Biochemist: The target is a probable molybdenum cofactor guanylyltransferase from Acidobacteriota: MSCAGFVLVGGRSSRMGRNKARLPYRGATLLEHIASQVRQAAGSIWLVGPPEDYRDLPYPIIPDLYPDSGPAAGIHAALAAGLAEWNLVAACDMPGLTGAFLAQLLAQARRAAGRGLVPVGPDGRLQPLCAVYHRACLPDFERALAEGRTKLIRLAAELNLPRWPVAEGSWFENLNRPVEWELIAAR

The starting binder is a nanobody, numbered sequentially along its chain: QVQLVESGGGLVQPGGSLRLSCAASGFTSRINPMGWYRQAPGKQRELVARFDSDGYTTYADSVKGRFTISGDNAKNTVYLQMNSLKPEDTAVYYCNARQLTLERRPTLGIYWGQGTQVTVSS

In silico complex, binder last:
Amino acid sequence: MSCAGFVLVGGRSSRMGRNKARLPYRGATLLEHIASQVRQAAGSIWLVGPPEDYRDLPYPIIPDLYPDSGPAAGIHAALAAGLAEWNLVAACDMPGLTGAFLAQLLAQARRAAGRGLVPVGPDGRLQPLCAVYHRACLPDFERALAEGRTKLIRLAAELNLPRWPVAEGSWFENLNRPVEWELIAAR
Amino acid sequence: QVQLVESGGGLVQPGGSLRLSCAASGFTSRINPMGWYRQAPGKQRELVARFDSDGYTTYADSVKGRFTISGDNAKNTVYLQMNSLKPEDTAVYYCNARQLTLERRPTLGIYWGQGTQVTVSS
């Protein structure tokens, strides 16, 4: 395949509370919403995370090879699966992402023809959890994880992937606290 | 049963060559990708080379220009030609293969061989 879409659902909740991915959202769950947007952009959808937690959903699931190594391990698993040349990766906790925005990101990545494309919001922060990775990134992720370097922000900076300036940061706002979860669920 | 069988490891002098083979058997559907990882004493396992079924190859920076991966999809076999070997290449080399199963639920199987020792003595 030329393109594949991935939603990271890794990370185990240590609380007895709700999983962000399972929050009610727009008539389904947050995960199902984000998955639909990624599928719209990339033409396919894969979950990356623990298969046991999502067996009830009709999505294919790719487990991490490096458990407990954070979101860098999720991106690694997507690349290591060998499904596509261009790999659109999104976290499930950014409810503002749309298929149209993700399609632009993917198109820009392919047009730039580098090893990927990482958005940068107006605050100057890299957004590696809403980015496109070419399969050529696999050796860098393999080396980092094998060496125990799991901080994704630092790895993303070291990769020196092409950056895509984005005028609005609202695309990348994520759900960090339980009160934000309740506000999303009310919609 | 799914099996990956490596061969071709051994002891070699610096500057020498070795050719590793990995034959896969027991798979019920298409295998893609296949590749080689290595693990030196005291280090974690690292990618050496990967072969995708469309012919795309991926190499670790440390082996580019010296190692060549090739594959025979009809035989479910990959080869690693290792030239200009260095003491730093001493490691156990593991074959890796993946298989996408599409029957009732898509799943990605991840399989490893038992490993073959490569020793480059200075």
């Amino acid at each position: 395949m030329s393109c594949a879409g991935f939603v990271l659902v890794g990370g185990r909740s240590s609380r007895m509370g709700r999983n962000k991915a399972r929050l009610p959202y727009r008539g389904a769950t947050l995960l199902e919403h984000i998955a639909s947007q990624v599928r719209q952009a990339a033409g396919s959808i894969w979950l990356v995370g623990p298969p046991e937690d999502y067996r009830d959903l009709p999505y294919p699931i790719i487990p991490d090879l490096y458990p407990d190594s954070g979101p860098a391990a999720g991106i690694h698993a997507a690349l290591a699966a060998g499904l596509a040349e261009w790999n659109l990766v999104a976290a499930c906790d950014m409810p503002g992402l749309t298929g149209a925005f993700l399609a632009q990101l993917l198109a820009q990545a392919r047009r730039a023809a580098g090893r990927g494309l990482v958005p940068v919001g107006p605050d100057g922060r890299l957004q590696p959890l809403c980015a496109v990775y070419h399969r050529a990134c696999l050796p860098d992720f393999e080396r980092a994880l094998a060496e125990g370097r799991t901080k994704l922000i630092r790895l993303a900076a070291e990769l020196n992937l092409p950056r895509w300036p984005v005028a609005e940061g609202s695309w990348f706002e994520n759900l960090n606290r339980p009160v934000e979860w309740e506000l999303i669920a009310a919609r | 049963q799914v099996q990956l069988v490596e061969s071709g490891g051994g002891l070699v002098q610096p500057g020498g060559s070795l050719r590793l083979s990995c034959a896969a058997s027991g798979f019920t559907s298409r295998i893609n990708p296949m590749g080689w990882y290595r693990q030196a004493p005291g280090k974690q396992r690292e990618l050496v080379a990967r072969f995708d079924s469309d012919g795309y190859t991926t190499y670790a920076d440390s082996v580019k220009g010296r190692f060549t991966i090739s594959g025979d999809n009809a035989k479910n076999t990959v080869y690693l030609q290792m030239n200009s070997l260095k003491p730093e290449d001493t490691a156990v080399y593991y074959c890796n293969a993946r298989q996408l199963t599409l029957e009732r639920r898509p799943t990605l199987g991840i399989y490893w061989g038992q490993g073959t020792q490569v020793t480059v003595s200075s």

Structural biologist: All structures and binding effects here are computed, and none has been measured.

Biochemist: Is p.Arg50Ile, in the binder's CDR2, a favourable change?

Structural biologist: No, it is predicted to be strongly unfavourable. Arg50 hydrogen-bonds to the backbone of target Leu79 and Ala80 and rests against Leu138. Isoleucine's side chain cannot donate those bonds, which may be why no reliable pose emerges. The starting design remains the incumbent.

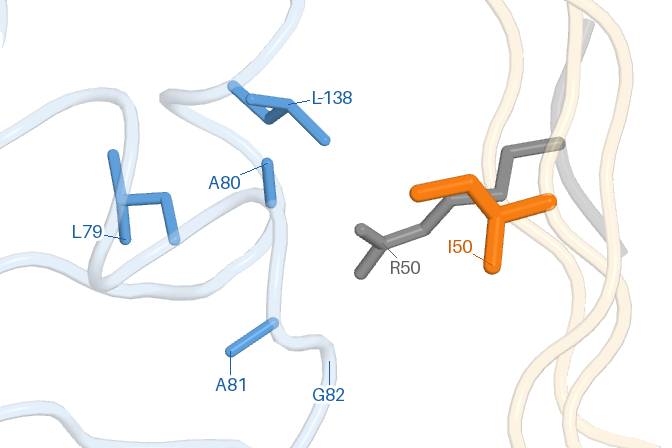
The p.Arg50Ile swap near target Leu79, Ala80 and Leu138, with the old side chain gray, the new one orange and target residues blue. The close-ups each come from a single predicted structure, whose polar contacts are dashed; the discussion ignores those that don't recur across predictions.

Biochemist: Does p.Tyr56Glu improve or worsen binding?

Structural biologist: It worsens predicted binding sharply. This CDR2 tyrosine lies against target His134 and Arg135, whereas the glutamate variant has no dependable placement. An acid might seem to suit arginine, but the broad ring probably matters more.

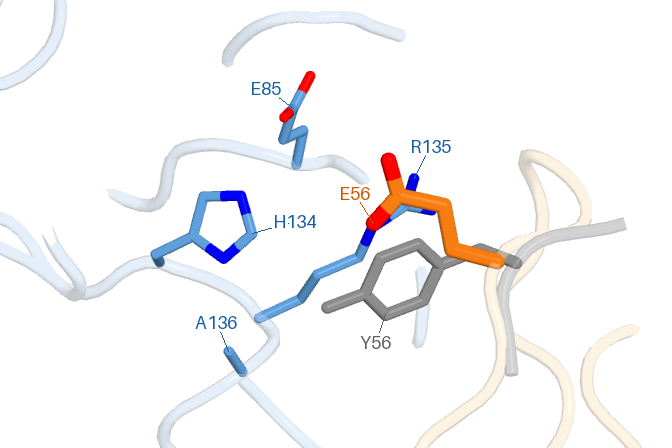
The p.Tyr56Glu variant laid onto the earlier pose, near target His134 and Arg135.

Biochemist: Would dropping p.Arg105Gln from the panel mean missing a better binder?

Structural biologist: Yes, it is predicted to bind better and becomes the incumbent. In CDR3, Arg105 only grazes target Arg55. Glutamine hydrogen-bonds to the backbone of target Tyr54 and Tyr59 and nestles against Arg55 and Ile61. A neutral amide plausibly fits this loop while avoiding like-charge repulsion. Binder Asn32 also gains a backbone partner in target Gly82.

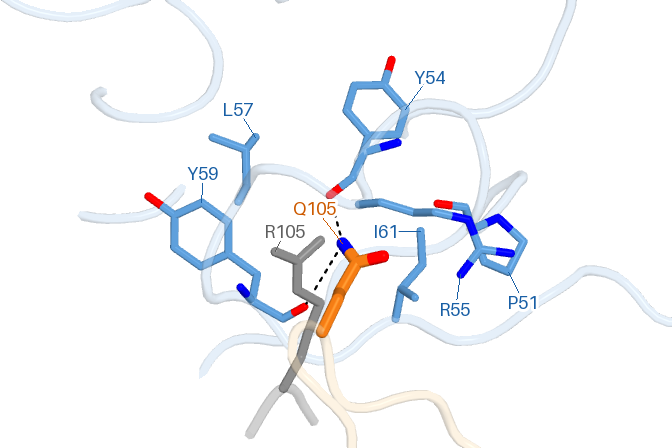
The p.Arg105Gln swap near target Tyr54, Arg55, Tyr59 and Ile61, with the old binder laid onto the new pose.

Biochemist: Is p.Pro33Phe + p.Arg50Tyr + p.Gln105Arg + p.Pro106Phe favourable?

Structural biologist: No, the prediction is strongly unfavourable, with no convincing pose. Besides replacing the hydrogen-bonding Arg50 and Gln105, it puts bulky rings where binder Pro33 meets target Ala81 and Gly82, and where binder Pro106 meets target Pro60 and pairs backbones with Ile61. The blame cannot be apportioned.

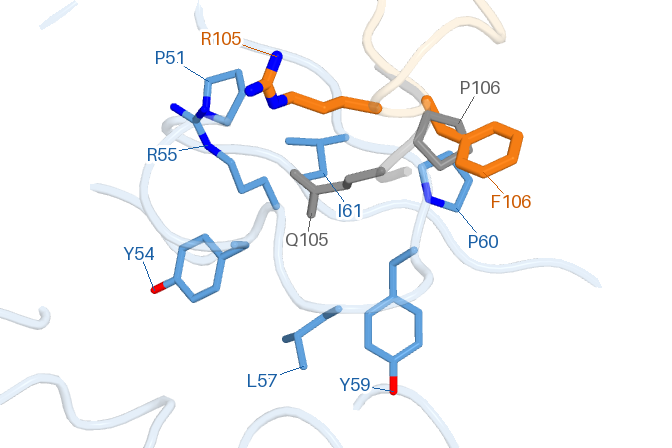
The p.Gln105Arg and p.Pro106Phe swaps near target Tyr54, Tyr59, Pro60 and Ile61.

Biochemist: Does p.Ile110Tyr help or hurt?

Structural biologist: It lowers predicted binding. In CDR3, Ile110 touches target Leu65. Tyrosine keeps that contact and adds packing and a hydrogen bond to the backbone at target Pro63, which binder Thr107 now touches too. These gains leave the decline unexplained.

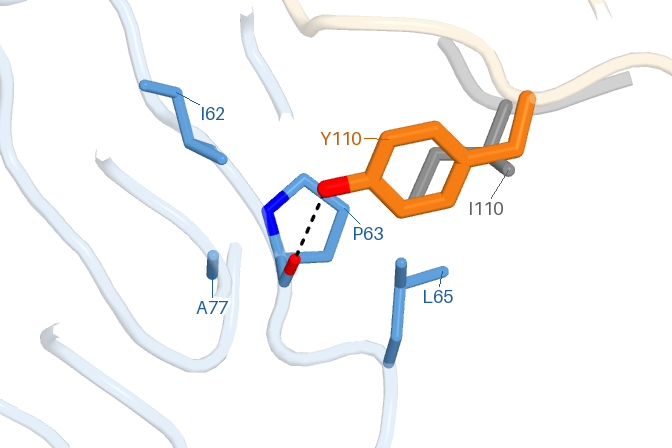
The p.Ile110Tyr swap near target Pro63 and Leu65.

Biochemist: If I drop p.Asp52Ala, do I miss a better binder?

Structural biologist: No, binding is expected to decline. Asp52 in CDR2 forms a salt bridge with target Arg135, while alanine makes no lasting contact. Binder Asn32 also loses its bond to target Gly82. The charge pair appears worth keeping.

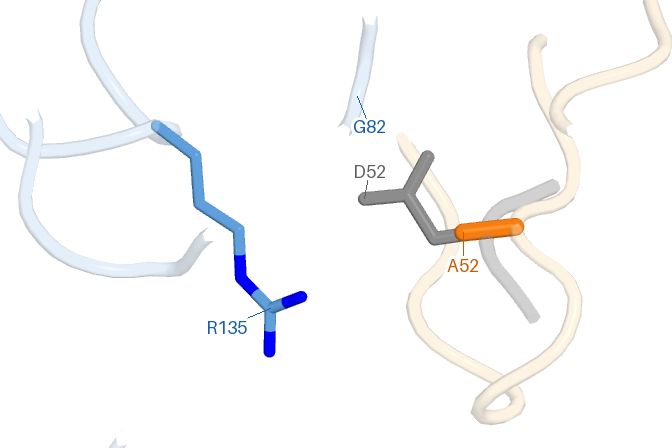
The p.Asp52Ala swap near target Gly82 and Arg135.

Biochemist: Is p.Pro33Thr a favourable change?

Structural biologist: No, it is modelled as unfavourable. This CDR1 proline sits against target Ala81 and Gly82. Threonine retains only Gly82, and neighbouring Asn32 loses its hydrogen bond there. Proline's rigidity may help position the binder's loop.

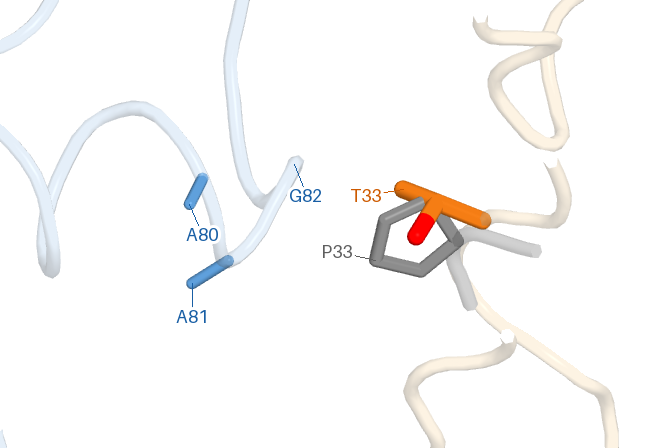
The p.Pro33Thr swap near target Ala81 and Gly82.

Biochemist: Does p.Leu100Phe improve or worsen binding?

Structural biologist: It improves predicted binding, giving a new incumbent. Leu100 in CDR3 contacts target Trp46, and phenylalanine extends to Ile62 and Leu83 as well. The larger ring seems to cover this hydrophobic patch more fully.

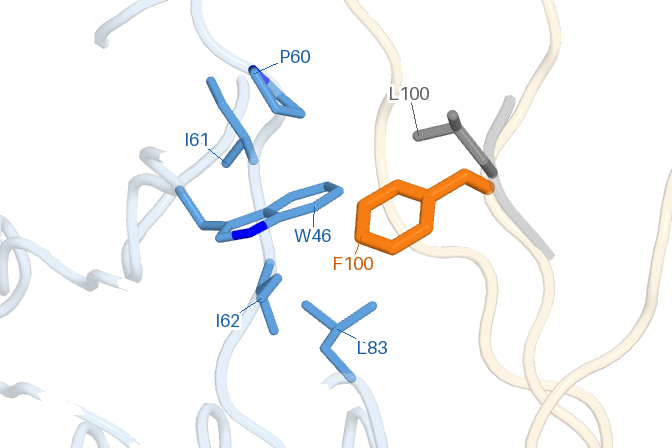
The p.Leu100Phe swap near target Trp46, Ile62 and Leu83.

Biochemist: Would dropping p.Tyr59Trp + p.Arg98Met + p.Leu108Tyr + p.Ile110Met cost me a better binder?

Structural biologist: No, predicted binding falls. Binder position 59 still only brushes target Pro139, and 110 still meets Leu65. Met98 loses arginine's hydrogen bond to the target's Ala80 backbone. Tyr108 keeps leucine's packing on target Ile62 and Ala81, but trades backbone pairing with Ile61 for a bond to Ala81's backbone. Binder Phe100 also loses target Ile62 and Leu83, and Gln105 its bond to target Tyr59. No single swap can be blamed.

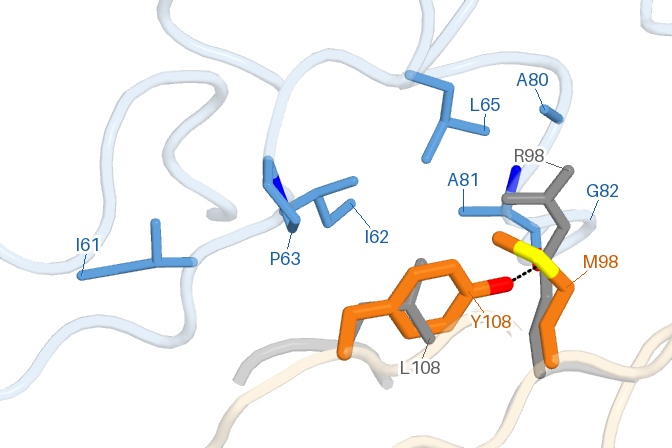
The p.Leu108Tyr and p.Arg98Met swaps near target Ile61, Ile62, Ala80 and Ala81.

Biochemist: Is p.Leu108Glu favourable?

Structural biologist: No, it is predicted to be unfavourable. Leucine's packing and backbone pairing both vanish, probably because a charge suits target Ile62 and Ala81 poorly. Binder Phe100 picks up Ala81, but Arg98 loses its bond to target Ala80, and Gln105 lets go of target Tyr54 and Arg55.

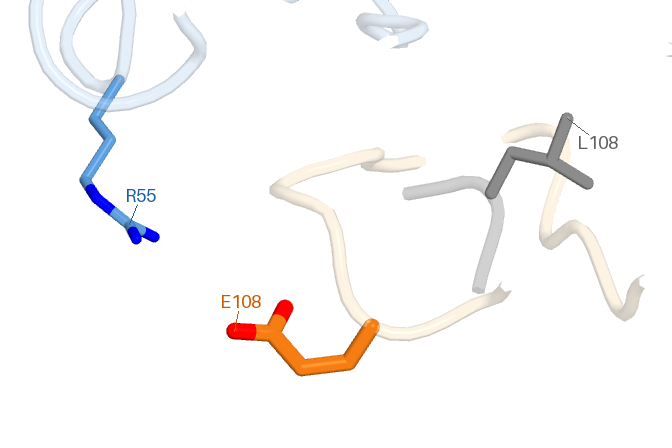
The p.Leu108Glu swap with target Arg55 drawn and the old binder laid onto the new pose.

Biochemist: Does p.Thr107Val improve or worsen binding?

Structural biologist: It greatly improves predicted binding and becomes the incumbent. Both CDR3 residues sit against target Pro51 and Pro63, but valine has a methyl in place of the hydroxyl, which likely suits those nonpolar rings. Nearby, binder Phe100 reaches target Pro60, while Glu103 forms a salt bridge with target Arg55 and Gln105 bonds to that arginine's backbone.

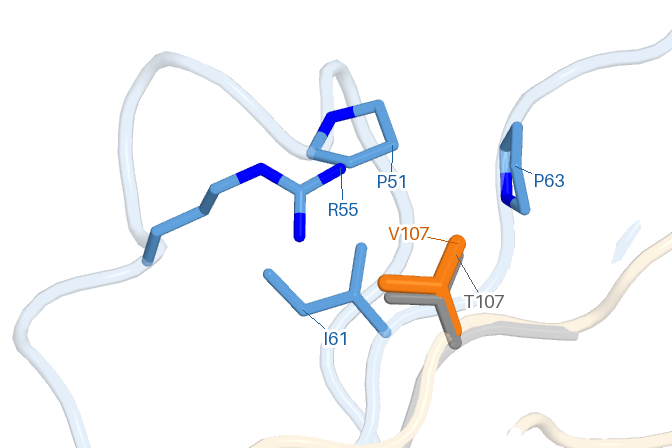
The p.Thr107Val swap near target Pro51, Arg55 and Pro63.

Biochemist: If I drop p.Arg50Phe, am I missing a better binder?

Structural biologist: No, predicted binding drops steeply. Phenylalanine lies against target Ala80, Gly82 and Leu138, but the hydrogen bonds to the Leu79 and Ala80 backbone are gone. As with isoleucine, hydrophobic bulk apparently cannot replace them.

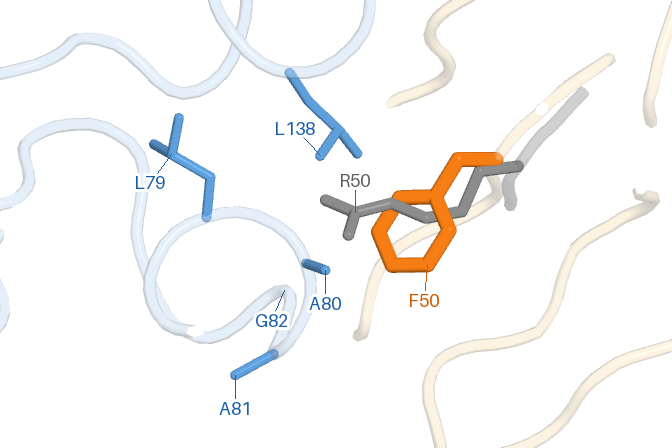
The p.Arg50Phe swap near target Leu79, Ala80, Gly82 and Leu138.

Biochemist: Is p.Phe100His a favourable change?

Structural biologist: No, it is computed to be unfavourable. Histidine keeps target Trp46 but loses Pro60, Ile62 and Leu83. Taken with leucine, this suggests the patch prefers a ring both large and nonpolar.

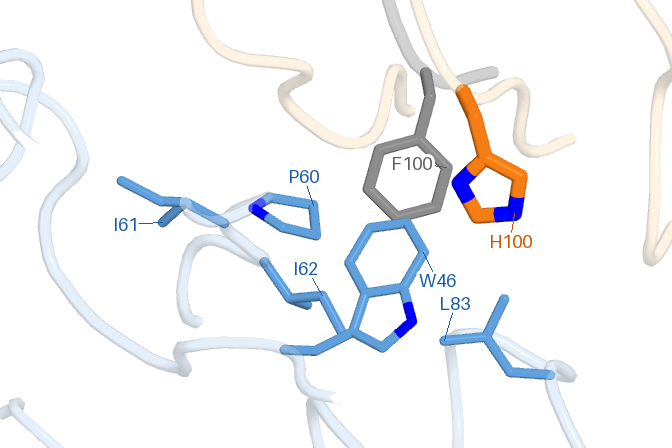
The p.Phe100His swap near target Trp46, Pro60, Ile62 and Leu83.

Biochemist: Does p.Arg30Pro + p.Arg98Leu + p.Gln99Ser + p.Ile110Asp help or hurt?

Structural biologist: It improves predicted binding, and all these swaps enter the incumbent. Binder positions 30 and 99 have no stable contact before or after. Arg98 rested on target Ala80, whereas leucine only skims Leu65, Ala80 and Ala81. Asp110 touches target Leu65, as isoleucine did. Binder Pro33 loses target Ala81 and Gly82, and framework Leu47 loses target Leu138. The contacts don't explain the gain, and no swap can claim it alone.

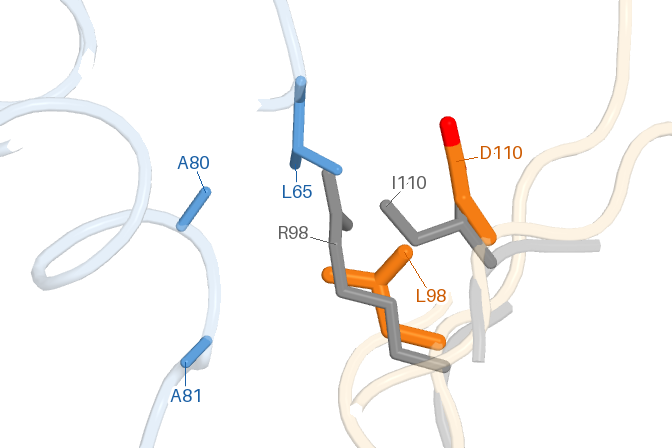
The p.Arg98Leu and p.Ile110Asp swaps near target Leu65, Ala80 and Ala81.

Biochemist: Would dropping p.Leu98Phe mean missing a better binder?

Structural biologist: No, binding is predicted to be much weaker. Leucine's light contacts with target Leu65, Ala80 and Ala81 give way to no trustworthy pose. Perhaps this CDR3 position accommodates flexible chains but not a rigid ring.

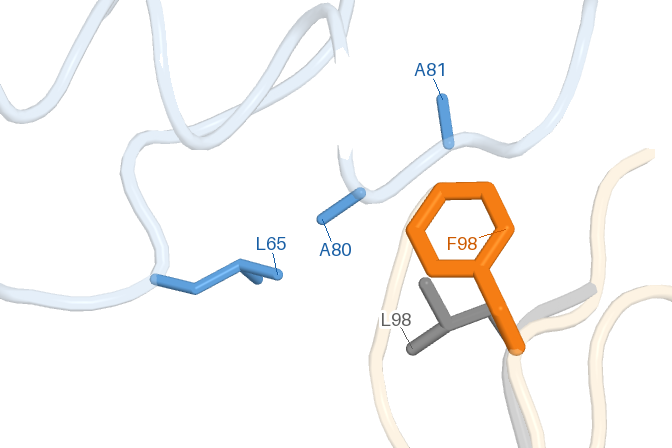
The p.Leu98Phe variant laid onto the earlier pose, near target Leu65, Ala80 and Ala81.

Biochemist: Is p.Thr58Ile favourable?

Structural biologist: It looks neutral in the predictions, so the incumbent stays. In CDR2, isoleucine keeps threonine's contact with target Pro139 and adds Leu138, but framework Asp61 loses its salt bridge to target Arg143. The effects may cancel.

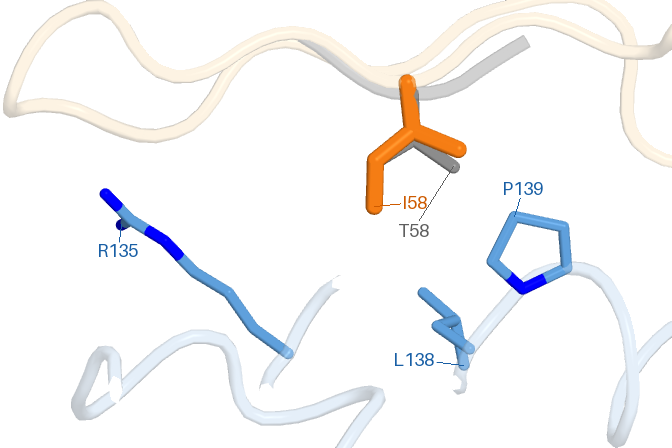
The p.Thr58Ile swap near target Leu138 and Pro139.

Biochemist: Does p.Leu108Trp improve or worsen binding?

Structural biologist: It worsens predicted binding severely. Leucine fits against target Ile62 and Ala81 while pairing backbones with Ile61, but tryptophan yields no credible pose. It is probably too large for the space.

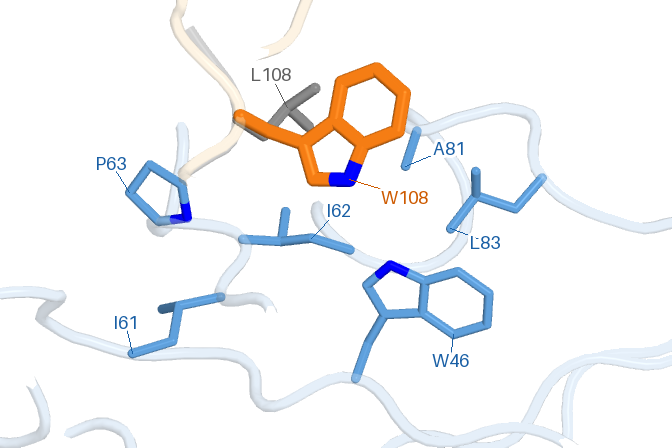
The p.Leu108Trp swap near target Ile61, Ile62 and Ala81.

Biochemist: Which design is best overall?

Structural biologist: The one carrying p.Arg30Pro + p.Arg98Leu + p.Gln99Ser + p.Leu100Phe + p.Arg105Gln + p.Thr107Val + p.Ile110Asp. It has a confidently modelled interface and is predicted to bind far better than the start.

Its sequence is: QVQLVESGGGLVQPGGSLRLSCAASGFTSPINPMGWYRQAPGKQRELVARFDSDGYTTYADSVKGRFTISGDNAKNTVYLQMNSLKPEDTAVYYCNALSFTLERQPVLGDYWGQGTQVTVSS

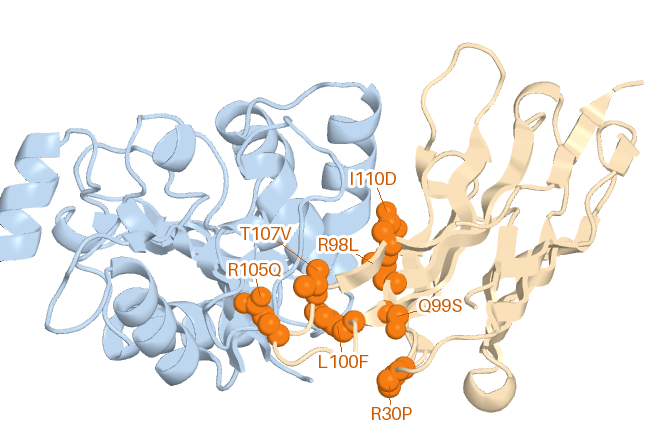
The final complex, with the target pale blue, the binder pale orange and side chains that differ from the start as orange spheres.

Biochemist: What does this target want from a binder?

Structural biologist: In CDR2, the predictions favour Arg50 bonding to the target's helical backbone at Leu79 and Ala80, with Asp52 and the Tyr56 ring meeting target Arg135. In CDR3, they favour Gln105's neutral amide against the target's Tyr54 to Tyr59 loop, plus well-sized hydrophobic groups: Phe100 on target Trp46 and Ile62, Val107 on Pro51 and Pro63, and Leu108 on Ile62 and Ala81. Binder Pro106 and Leu108 also pair backbones with target Ile61.

Binder Tyr37, Asp54 and Asp61 make polar contacts with target Glu142, Arg135 and Arg143 respectively, though no swap probes them directly. The predictions argue against hydrophobic replacements at binder position 50, removing the charge at 52 or the ring at 56, threonine at 33, histidine at 100, an acid at 108, and bulky aromatics at 98, 108 or 110.